# Varying a minibinder against a Paenibacillus DUF2642 protein

The target was a DUF2642 domain-containing protein from Paenibacillus, or possibly one domain of it. The site spanned helices, strands and loops, mixing hydrophobic side chains with polar and charged ones. Everything said here about binding comes from computed structures and outcomes, with nothing measured in the laboratory.

Target sequence: MDNTTSSNTSKQMHYLNQVDLAKALQANNSADVELSIHDIIFAAIHQSKLIRFIVNKGRGVQQSIPGRILDFDPARSLIHVYHVDEKQVYILQLNEIDEFIV

Starting minibinder, 94 residues: NNNEELLEKFDHDPEKFLEALQKILVKKGYMTAEQFEIIADRIREVLEEAKYLGQVIQGIKEVYEDYVEKYGGKVSTPTFLGNVLKVNEDLAKQ

Predicted structure:
């Protein structure tokens, strides 16, 4: 399956969310090029950008985590997020995150 | 360039920050005062040169990772940096 074709529906939803985040980070300096989530996460880490994560807890329940990404484990698809109100570190799987709000 | 309005500024006194960071790390048992002194001068330099919080976090990350490579560490890099962010927020309340 080739995601460079018209079968990008799921990727487009993630891409739209990621595009808003990328614009807030200015991680895409001039190109219309699609950025990977990896590139966006690195930009957020380097800028210590405050991001509100909407995390899917299942059964229609969501958790809102306002935080800064401190580290990324790409092999496990995990980010370590400092919760700015609770002042502690959360470990989030990328597939749990429904939305990035900047 | 035009990204600067999106960056969070860092404007804390370096010695105040350094003292607070040492205190929280020692209190939590993550470093002794002696161990912190190994990295204190490098952290001070980061704090003195930084204009933005991201620069502080990245600079201190490098200092801690170098320390861990040489001596080991009791906590992960993200846990260590969480304390840097906590000090940043604690001092902002003052």
């Amino acid at each position: 399956m080739d995601n460079t074709t018209s079968s990008n529906t799921s990727k487009q939803m993630h891409y739209l969310n990621q595009v808003d985040l990328a614009k807030a980070l200015q991680a895409n300096n001039s190109a219309d090029v699609e950025l990977s989530i990896h590139d966006i996460i690195f930009a957020a880490i380097h800028q210590s950008k405050l991001i509100r994560f909407i995390v899917n807890k299942g059964r229609g329940v969501q958790q809102s985590i306002p935080g800064r990404i401190l580290d990324f484990d790409p092999a496990r698809s995990l980010i370590h997020v400092y919760h700015v109100d609770e002042k502690q570190v959360y470990i989030l799987q990328l597939n749990e995150i429904d939305e990035f709000i900047v | 360039n035009n990204n600067e309005e999106l960056l969070e500024k860092f404007d804390h006194d370096p010695e105040k920050f350094l003292e607070a960071l040492q205190k929280i790390l020692v209190k939590k048992g993550y470093m002794t005062a002696e161990q912190f002194e190994i990295i204190a001068d490098r952290i001070r330099e980061v704090l003195e040169e930084a204009k933005y919080l991201g620069q502080v976090i990245q600079g201190i990350k490098e200092v801690y990772e170098d320390y861990v490579e040489k001596y080991g560490g009791k906590v992960s890099t993200p846990t260590f940096l969480g304390n840097v962010l906590k000090v940043n927020e604690d001092l902002a309340k003052q």

In the starting model, the binder's N-terminal loop placed Asn3 and Leu6 against target Gln26 and Leu7 against target Gln47, while Glu8 formed a salt bridge with target Arg68. Binder helix 3 met target Ile45 and His46. Along binder helix 4, Pro78 rested on target Asp71 and His80, Leu85 and Glu89 lay against target Tyr82, and Lys93 sat near the similarly charged target Lys87.

This design served as the first lead. Every mutation below was in the binder, and each candidate was made from and compared with the current lead.

## 1. Glu89Tyr

Glu89Tyr brought a large predicted loss. In helix 4, the glutamate had lain against target Tyr82 and formed a salt bridge with target Lys87. Tyrosine removed the negative charge and added a bulky ring, either of which may have mattered. The candidate could not be placed reliably on the target, so its own contacts were unknown.

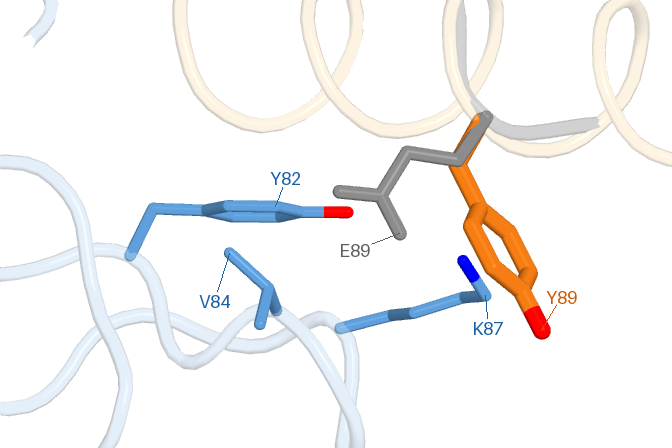
Glu89Tyr overlaid on the lead's pose, with the old side chain gray, the new one orange, and target Tyr82, Val84 and Lys87 blue. The close-ups each come from a single predicted structure, whose polar contacts are dashed; the text follows the consensus of the predictions, so the two can differ.

## 2. Glu8Lys/Glu89Arg

Glu8Lys/Glu89Arg scored far below the current lead. Both glutamates had formed salt bridges, Glu8 with target Arg68 and Glu89 with target Lys87. Reversing their charges probably turned attraction into repulsion, but no dependable complex emerged, and neither mutation could be blamed individually.

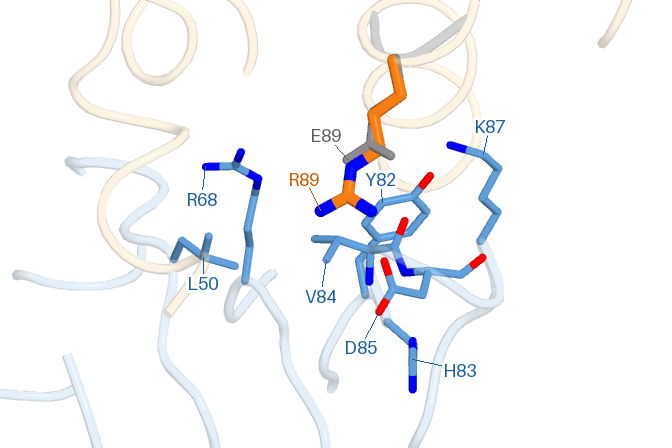
Glu89Arg overlaid on the lead's pose, near target Arg68, Tyr82, Val84 and Lys87.

## 3. Leu53Gln/Gln58Asp

Leu53Gln/Gln58Asp was predicted to bind much more weakly. In helix 3, Leu53 had grazed target Ser48 and Arg68, while Gln58 had hydrogen-bonded to the backbone of target Ile45 and leaned on target His46. Aspartate is shorter than glutamine and lacks its hydrogen-bond donor, and glutamine made position 53 polar. Either change could have contributed, and the new binding geometry was uncertain.

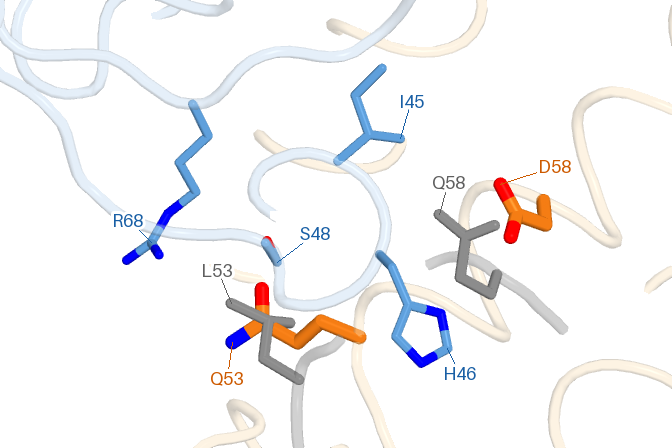
Leu53Gln/Gln58Asp with target Ile45, His46, Ser48 and Arg68.

## 4. Ile57Tyr

Ile57Tyr was expected to hurt binding badly. This helix 3 isoleucine had made only glancing contact with target Ser48, too little to explain the result. The larger tyrosine may have crowded the interface or disturbed the binder's own packing, though there was no trustworthy pose to confirm this.

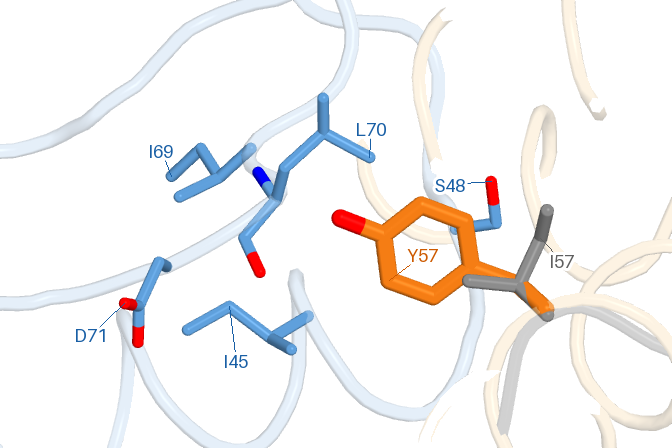
Ile57Tyr superimposed on the lead, beside target Ile45, Ser48, Leu70 and Asp71.

## 5. Glu89Met

With Glu89Met, the candidate scored far below the current lead, and its placement was uncertain. Methionine is flexible and could in principle lie against target Tyr82 as glutamate had, but it cannot form a salt bridge with target Lys87. This suggested that bulk alone had not explained the tyrosine result at this position.

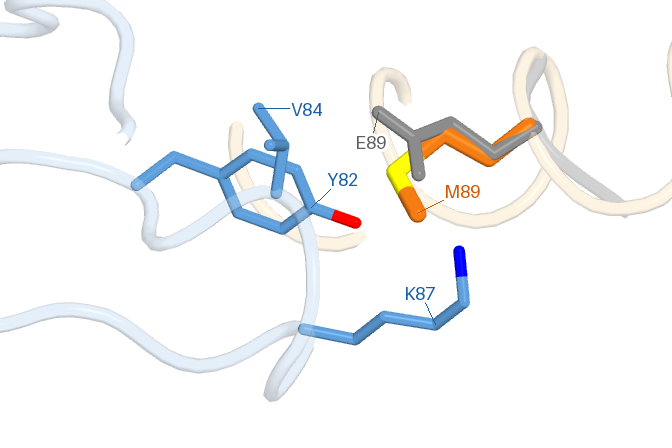
Glu89Met overlaid on the lead's pose, with target Tyr82, Val84 and Lys87.

## 6. Leu53Lys

A large predicted loss followed Leu53Lys. The leucine had sat at the edge of contact with target Ser48 and Arg68, so lysine would have brought a positive charge near that arginine. Repulsion was plausible, as was the loss of leucine's hydrophobic shape, and the modelled complex was too uncertain to distinguish them.

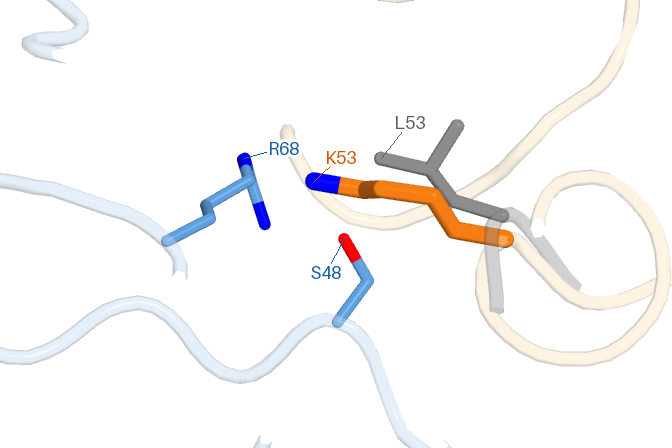
Leu53Lys superimposed on the lead, next to target Ser48 and Arg68.

## 7. Glu89Lys

Glu89Lys was predicted to bind far more weakly and yielded no reliable complex. It replaced the acidic partner of target Lys87 with a positive side chain. Since binder Lys93 was already nearby, the mutation probably concentrated like charges at this end of the interface.

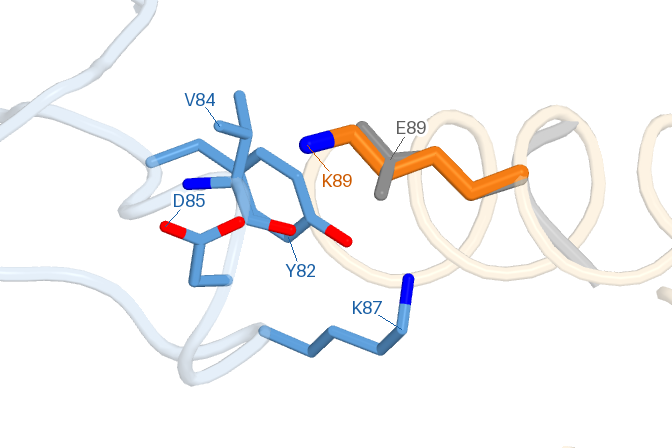
Glu89Lys overlaid on the lead's pose, with target Tyr82, Val84, Asp85 and Lys87.

## 8. Lys86Arg

Lys86Arg brought a large predicted gain. The helix 4 lysine had only brushed target Tyr82, whereas arginine packed against target Lys87. Because the charge was unchanged, the benefit probably came from arginine's reach and broad, flat guanidinium group. Two positive residues can evidently share a favorable modelled interface when their side chains fit together. This candidate became the current lead.

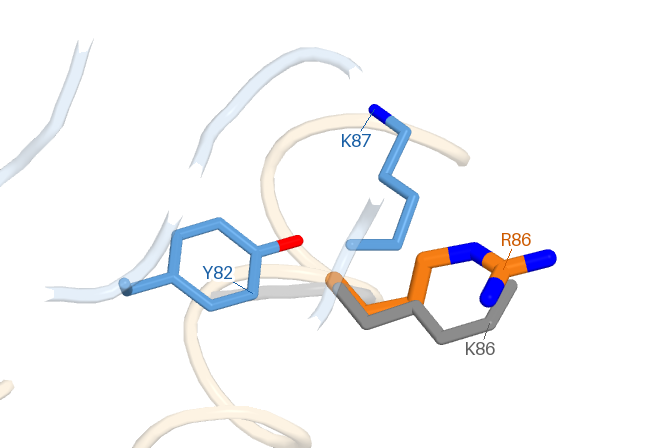
Lys86Arg with target Tyr82 and Lys87.

## 9. Glu89Met

Glu89Met, now combined with the inherited Arg86, scored far below the current lead. In that lead, Glu89 hydrogen-bonded to target Tyr82 as well as resting on it and pairing with target Lys87. Methionine could replace neither polar interaction well, and the candidate had no well-defined pose. Arg86 apparently had not made the glutamate dispensable.

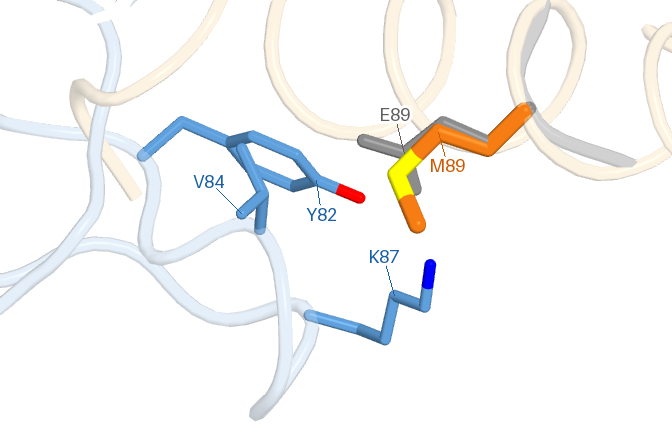
Glu89Met superimposed on the Arg86 lead, near target Tyr82, Val84 and Lys87.

## 10. Leu53Phe

Leu53Phe was expected to hurt binding greatly. Leu53 nestled against target Ser48 in the current lead, while the phenylalanine's contacts could not be established. Since the replacement was also hydrophobic, the result suggested that size and shape mattered here, with a rigid ring fitting less well than leucine.

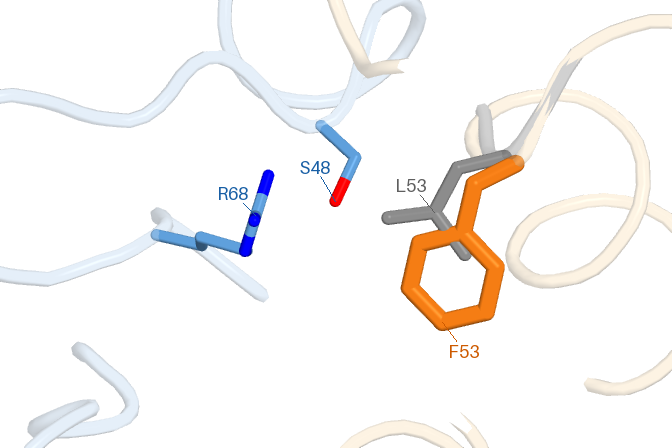
Leu53Phe overlaid on the lead's pose, beside target Ser48 and Arg68.

## 11. Leu85Tyr

The Leu85Tyr candidate was predicted to bind much more weakly. From helix 4, Leu85 had covered a patch formed by target Arg68, Leu70 and Tyr82, whose aliphatic and aromatic surfaces suit a nonpolar partner. Tyrosine may have been too long or too polar for that space, and no convincing arrangement was found for it.

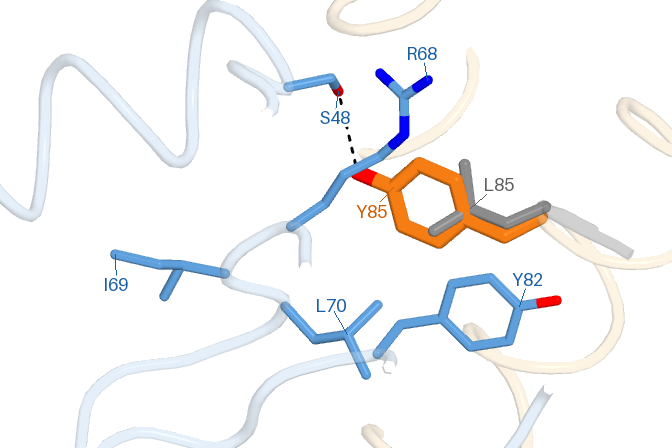
Leu85Tyr with target Ser48, Arg68, Leu70 and Tyr82.

## 12. Leu7Ile/Leu85Gly

Leu7Ile/Leu85Gly produced a large predicted loss and left the binding geometry unresolved. Isoleucine shifted the branching of a loop residue that had rested on target Gln47. Glycine removed the side chain covering target Arg68, Leu70 and Tyr82 and may have loosened helix 4. The latter was chemically more drastic, but neither was tested alone.

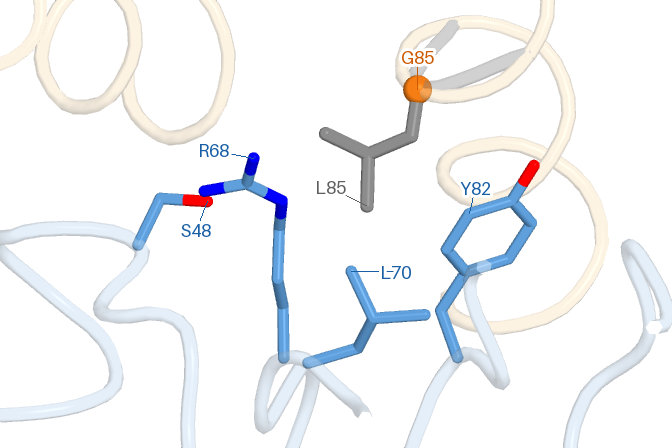
Leu85Gly superimposed on the lead, with target Ser48, Arg68, Leu70 and Tyr82.

## 13. Leu81Ile/Glu89Phe

Leu81Ile/Glu89Phe scored far below the current lead. Leu81 had contacted target Leu70 from helix 4, and isoleucine differs in shape and is less suited to helices. Phenylalanine could not keep Glu89's polar bonds to target Tyr82 and Lys87. The result fitted earlier losses at position 89, although the pose was unreliable and the two effects could not be separated.

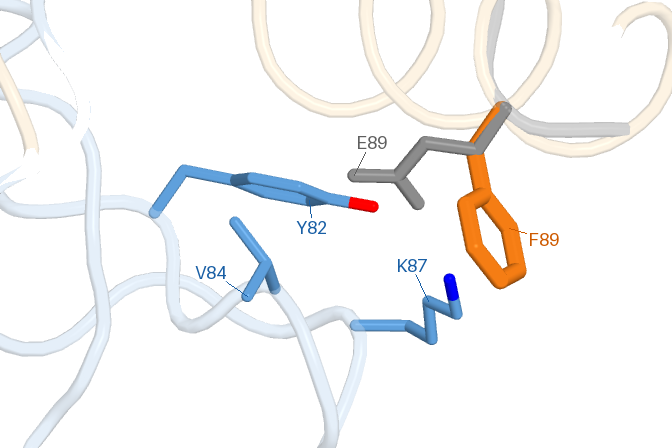
Glu89Phe overlaid on the lead's pose, near target Tyr82, Val84 and Lys87.

## 14. Gly82Arg

Gly82Arg was expected to hurt binding severely. Even without a side chain, Gly82 had lightly touched target Leu70 and Tyr82, implying that helix 4 passed close to the surface. A long, charged arginine probably lacked room there, though the candidate could not be positioned with confidence.

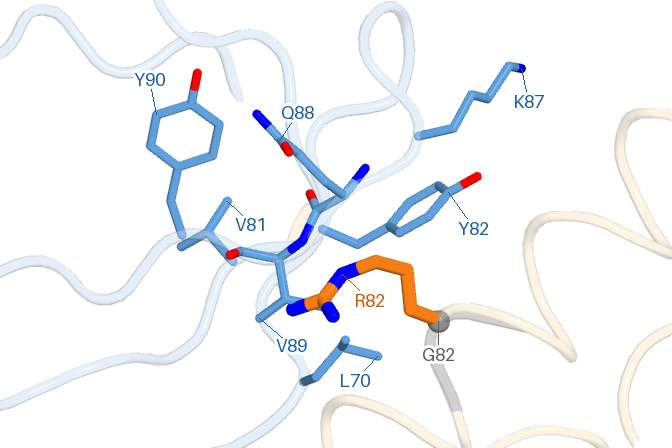
Gly82Arg superimposed on the lead, among target Leu70, Tyr82, Lys87 and Val89.

## 15. Lys61Arg

Lys61Arg was predicted to bind far more tightly. The helix 3 lysine had only skimmed target Leu70 and Asp71. Arginine formed a hydrogen bond to the backbone of the former and a salt bridge with the latter. Its guanidinium group can donate hydrogen bonds in several directions, which likely let it engage both at once. The candidate, carrying Arg61 and Arg86, became the current lead.

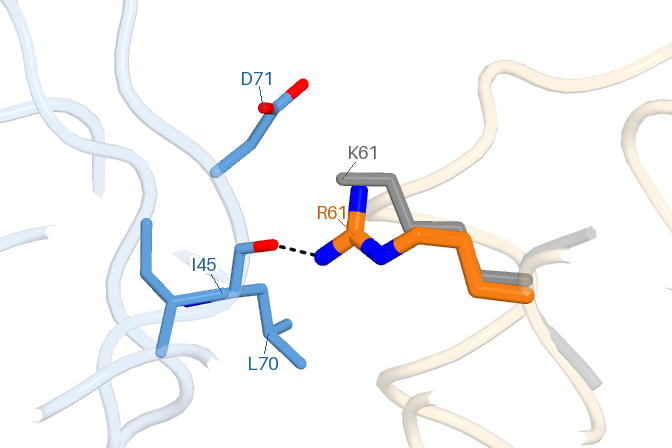
Lys61Arg with target Ile45, Leu70 and Asp71.

## 16. Glu89Asp/Lys93Glu

Glu89Asp/Lys93Glu scored above the current lead. The shorter Asp89 kept the hydrogen bond and packing with target Tyr82 but gave up contact with target Val84 and the salt bridge to target Lys87. That lysine instead paired with binder Glu93, formerly a like charge, and with the unchanged binder Asp90. Elsewhere, binder Pro78 lost its packing against target Leu70.

Better charge matching around target Lys87 was a plausible explanation, although neither mutation was isolated. Both were carried forward into the current lead.

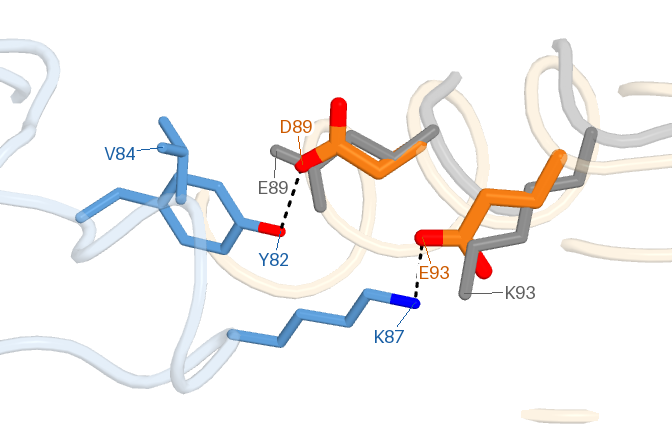
Glu89Asp/Lys93Glu with target Tyr82, Val84 and Lys87.

## 17. Asn1Gln/Gly82Val

A large predicted loss came with Asn1Gln/Gly82Val. Binder position 1 made no persistent target contact before or after. Val82 packed against target Tyr82, which glycine had only grazed, and binder Arg86 gained a hydrogen bond to the backbone of target Lys87. However, binder Arg61 lost its salt bridge to target Asp71. Valine's bulk may have shifted the binder, though a contribution from Asn1Gln could not be excluded.

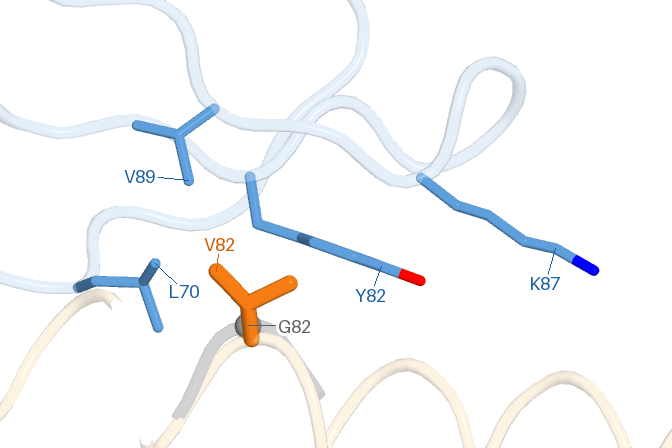
Gly82Val with target Leu70, Tyr82, Lys87 and Val89.

## 18. Gly54Asn

Gly54Asn scored about level with the current lead. The helix 3 glycine had made faint contact with target His46, Gln47 and Ser48. Asparagine hydrogen-bonded to target Asn17 and the backbone of target His46, and rested on target Gln47. Binder Leu81 also gained packing with target Leu70, but binder Leu53 lost its packing with target Ser48, and binder Arg61 its salt bridge to target Asp71. These changes appeared to cancel, and the mutation was not kept.

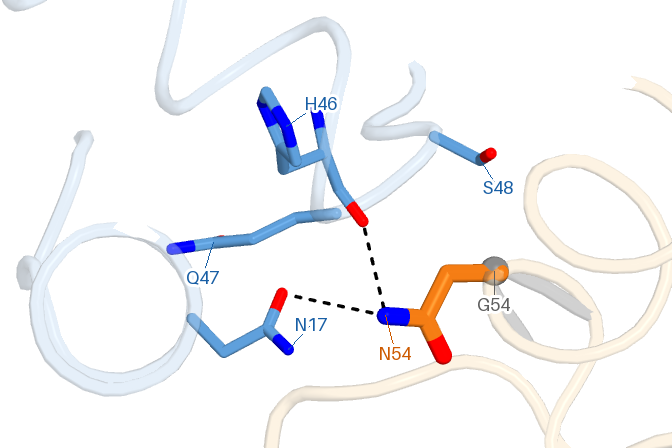
Gly54Asn, with the earlier binder overlaid on the new pose, beside target Asn17, His46, Gln47 and Ser48.

## 19. Gly82Leu/Leu85Gln

Gly82Leu/Leu85Gln was predicted to bind far more weakly and gave no dependable pose. Leucine added bulk where Gly82 had approached target Leu70, Tyr82 and Val89, while glutamine put a polar amide where Leu85 had covered target Arg68, Leu70 and Tyr82. Crowding, poorer hydrophobic contact or both could have been responsible.

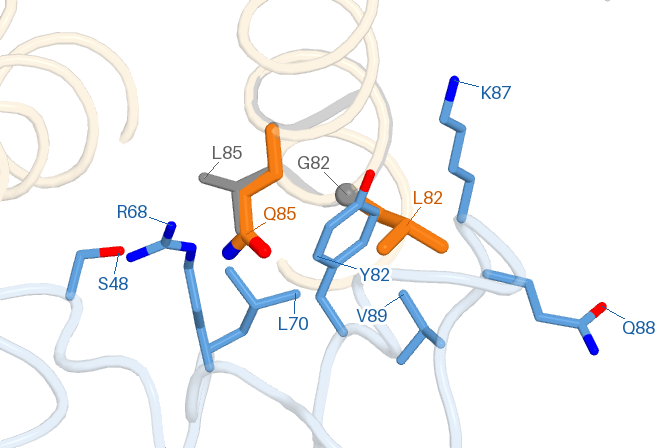
Gly82Leu/Leu85Gln superimposed on the lead, with target Arg68, Leu70, Tyr82 and Val89.

## The final design and what this target wants

The best design was candidate 16, which carried Lys61Arg/Lys86Arg/Glu89Asp/Lys93Glu. It scored far above the starting design, and its interface was predicted with confidence.

Final sequence: NNNEELLEKFDHDPEKFLEALQKILVKKGYMTAEQFEIIADRIREVLEEAKYLGQVIQGIREVYEDYVEKYGGKVSTPTFLGNVLRVNDDLAEQ

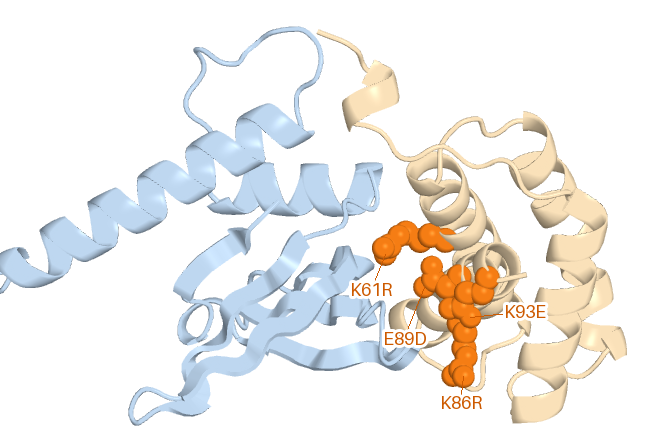
The whole final complex, with the target pale blue, the binder pale orange and the side chains that differ from the start as orange spheres.

On binder helix 4, the predictions favored leucine at 85 against target Arg68, Leu70 and Tyr82, glycine at 82 where the helix ran close, and arginine at 86 alongside target Lys87. They also favored an acidic helix end, with Asp89 bonding to target Tyr82 and both Asp90 and Glu93 pairing with target Lys87.

On binder helix 3, they favored arginine at 61 to reach target Leu70 and Asp71, leucine at 53 against target Ser48 and Arg68, and isoleucine over tyrosine at 57. Binder Leu6, Leu7 and Pro78 supplied further packing, Glu8 a salt bridge and Gln58 a hydrogen bond to the target backbone, but none was varied alone, so their preferences remained less certain.

The predictions disfavored non-acidic replacements at binder position 89, lysine or phenylalanine at 53, and candidates that enlarged 82 or replaced Leu85, though several of those carried a second mutation. Overall, they favored mutations that improved reach or charge matching while leaving the closely fitted positions intact.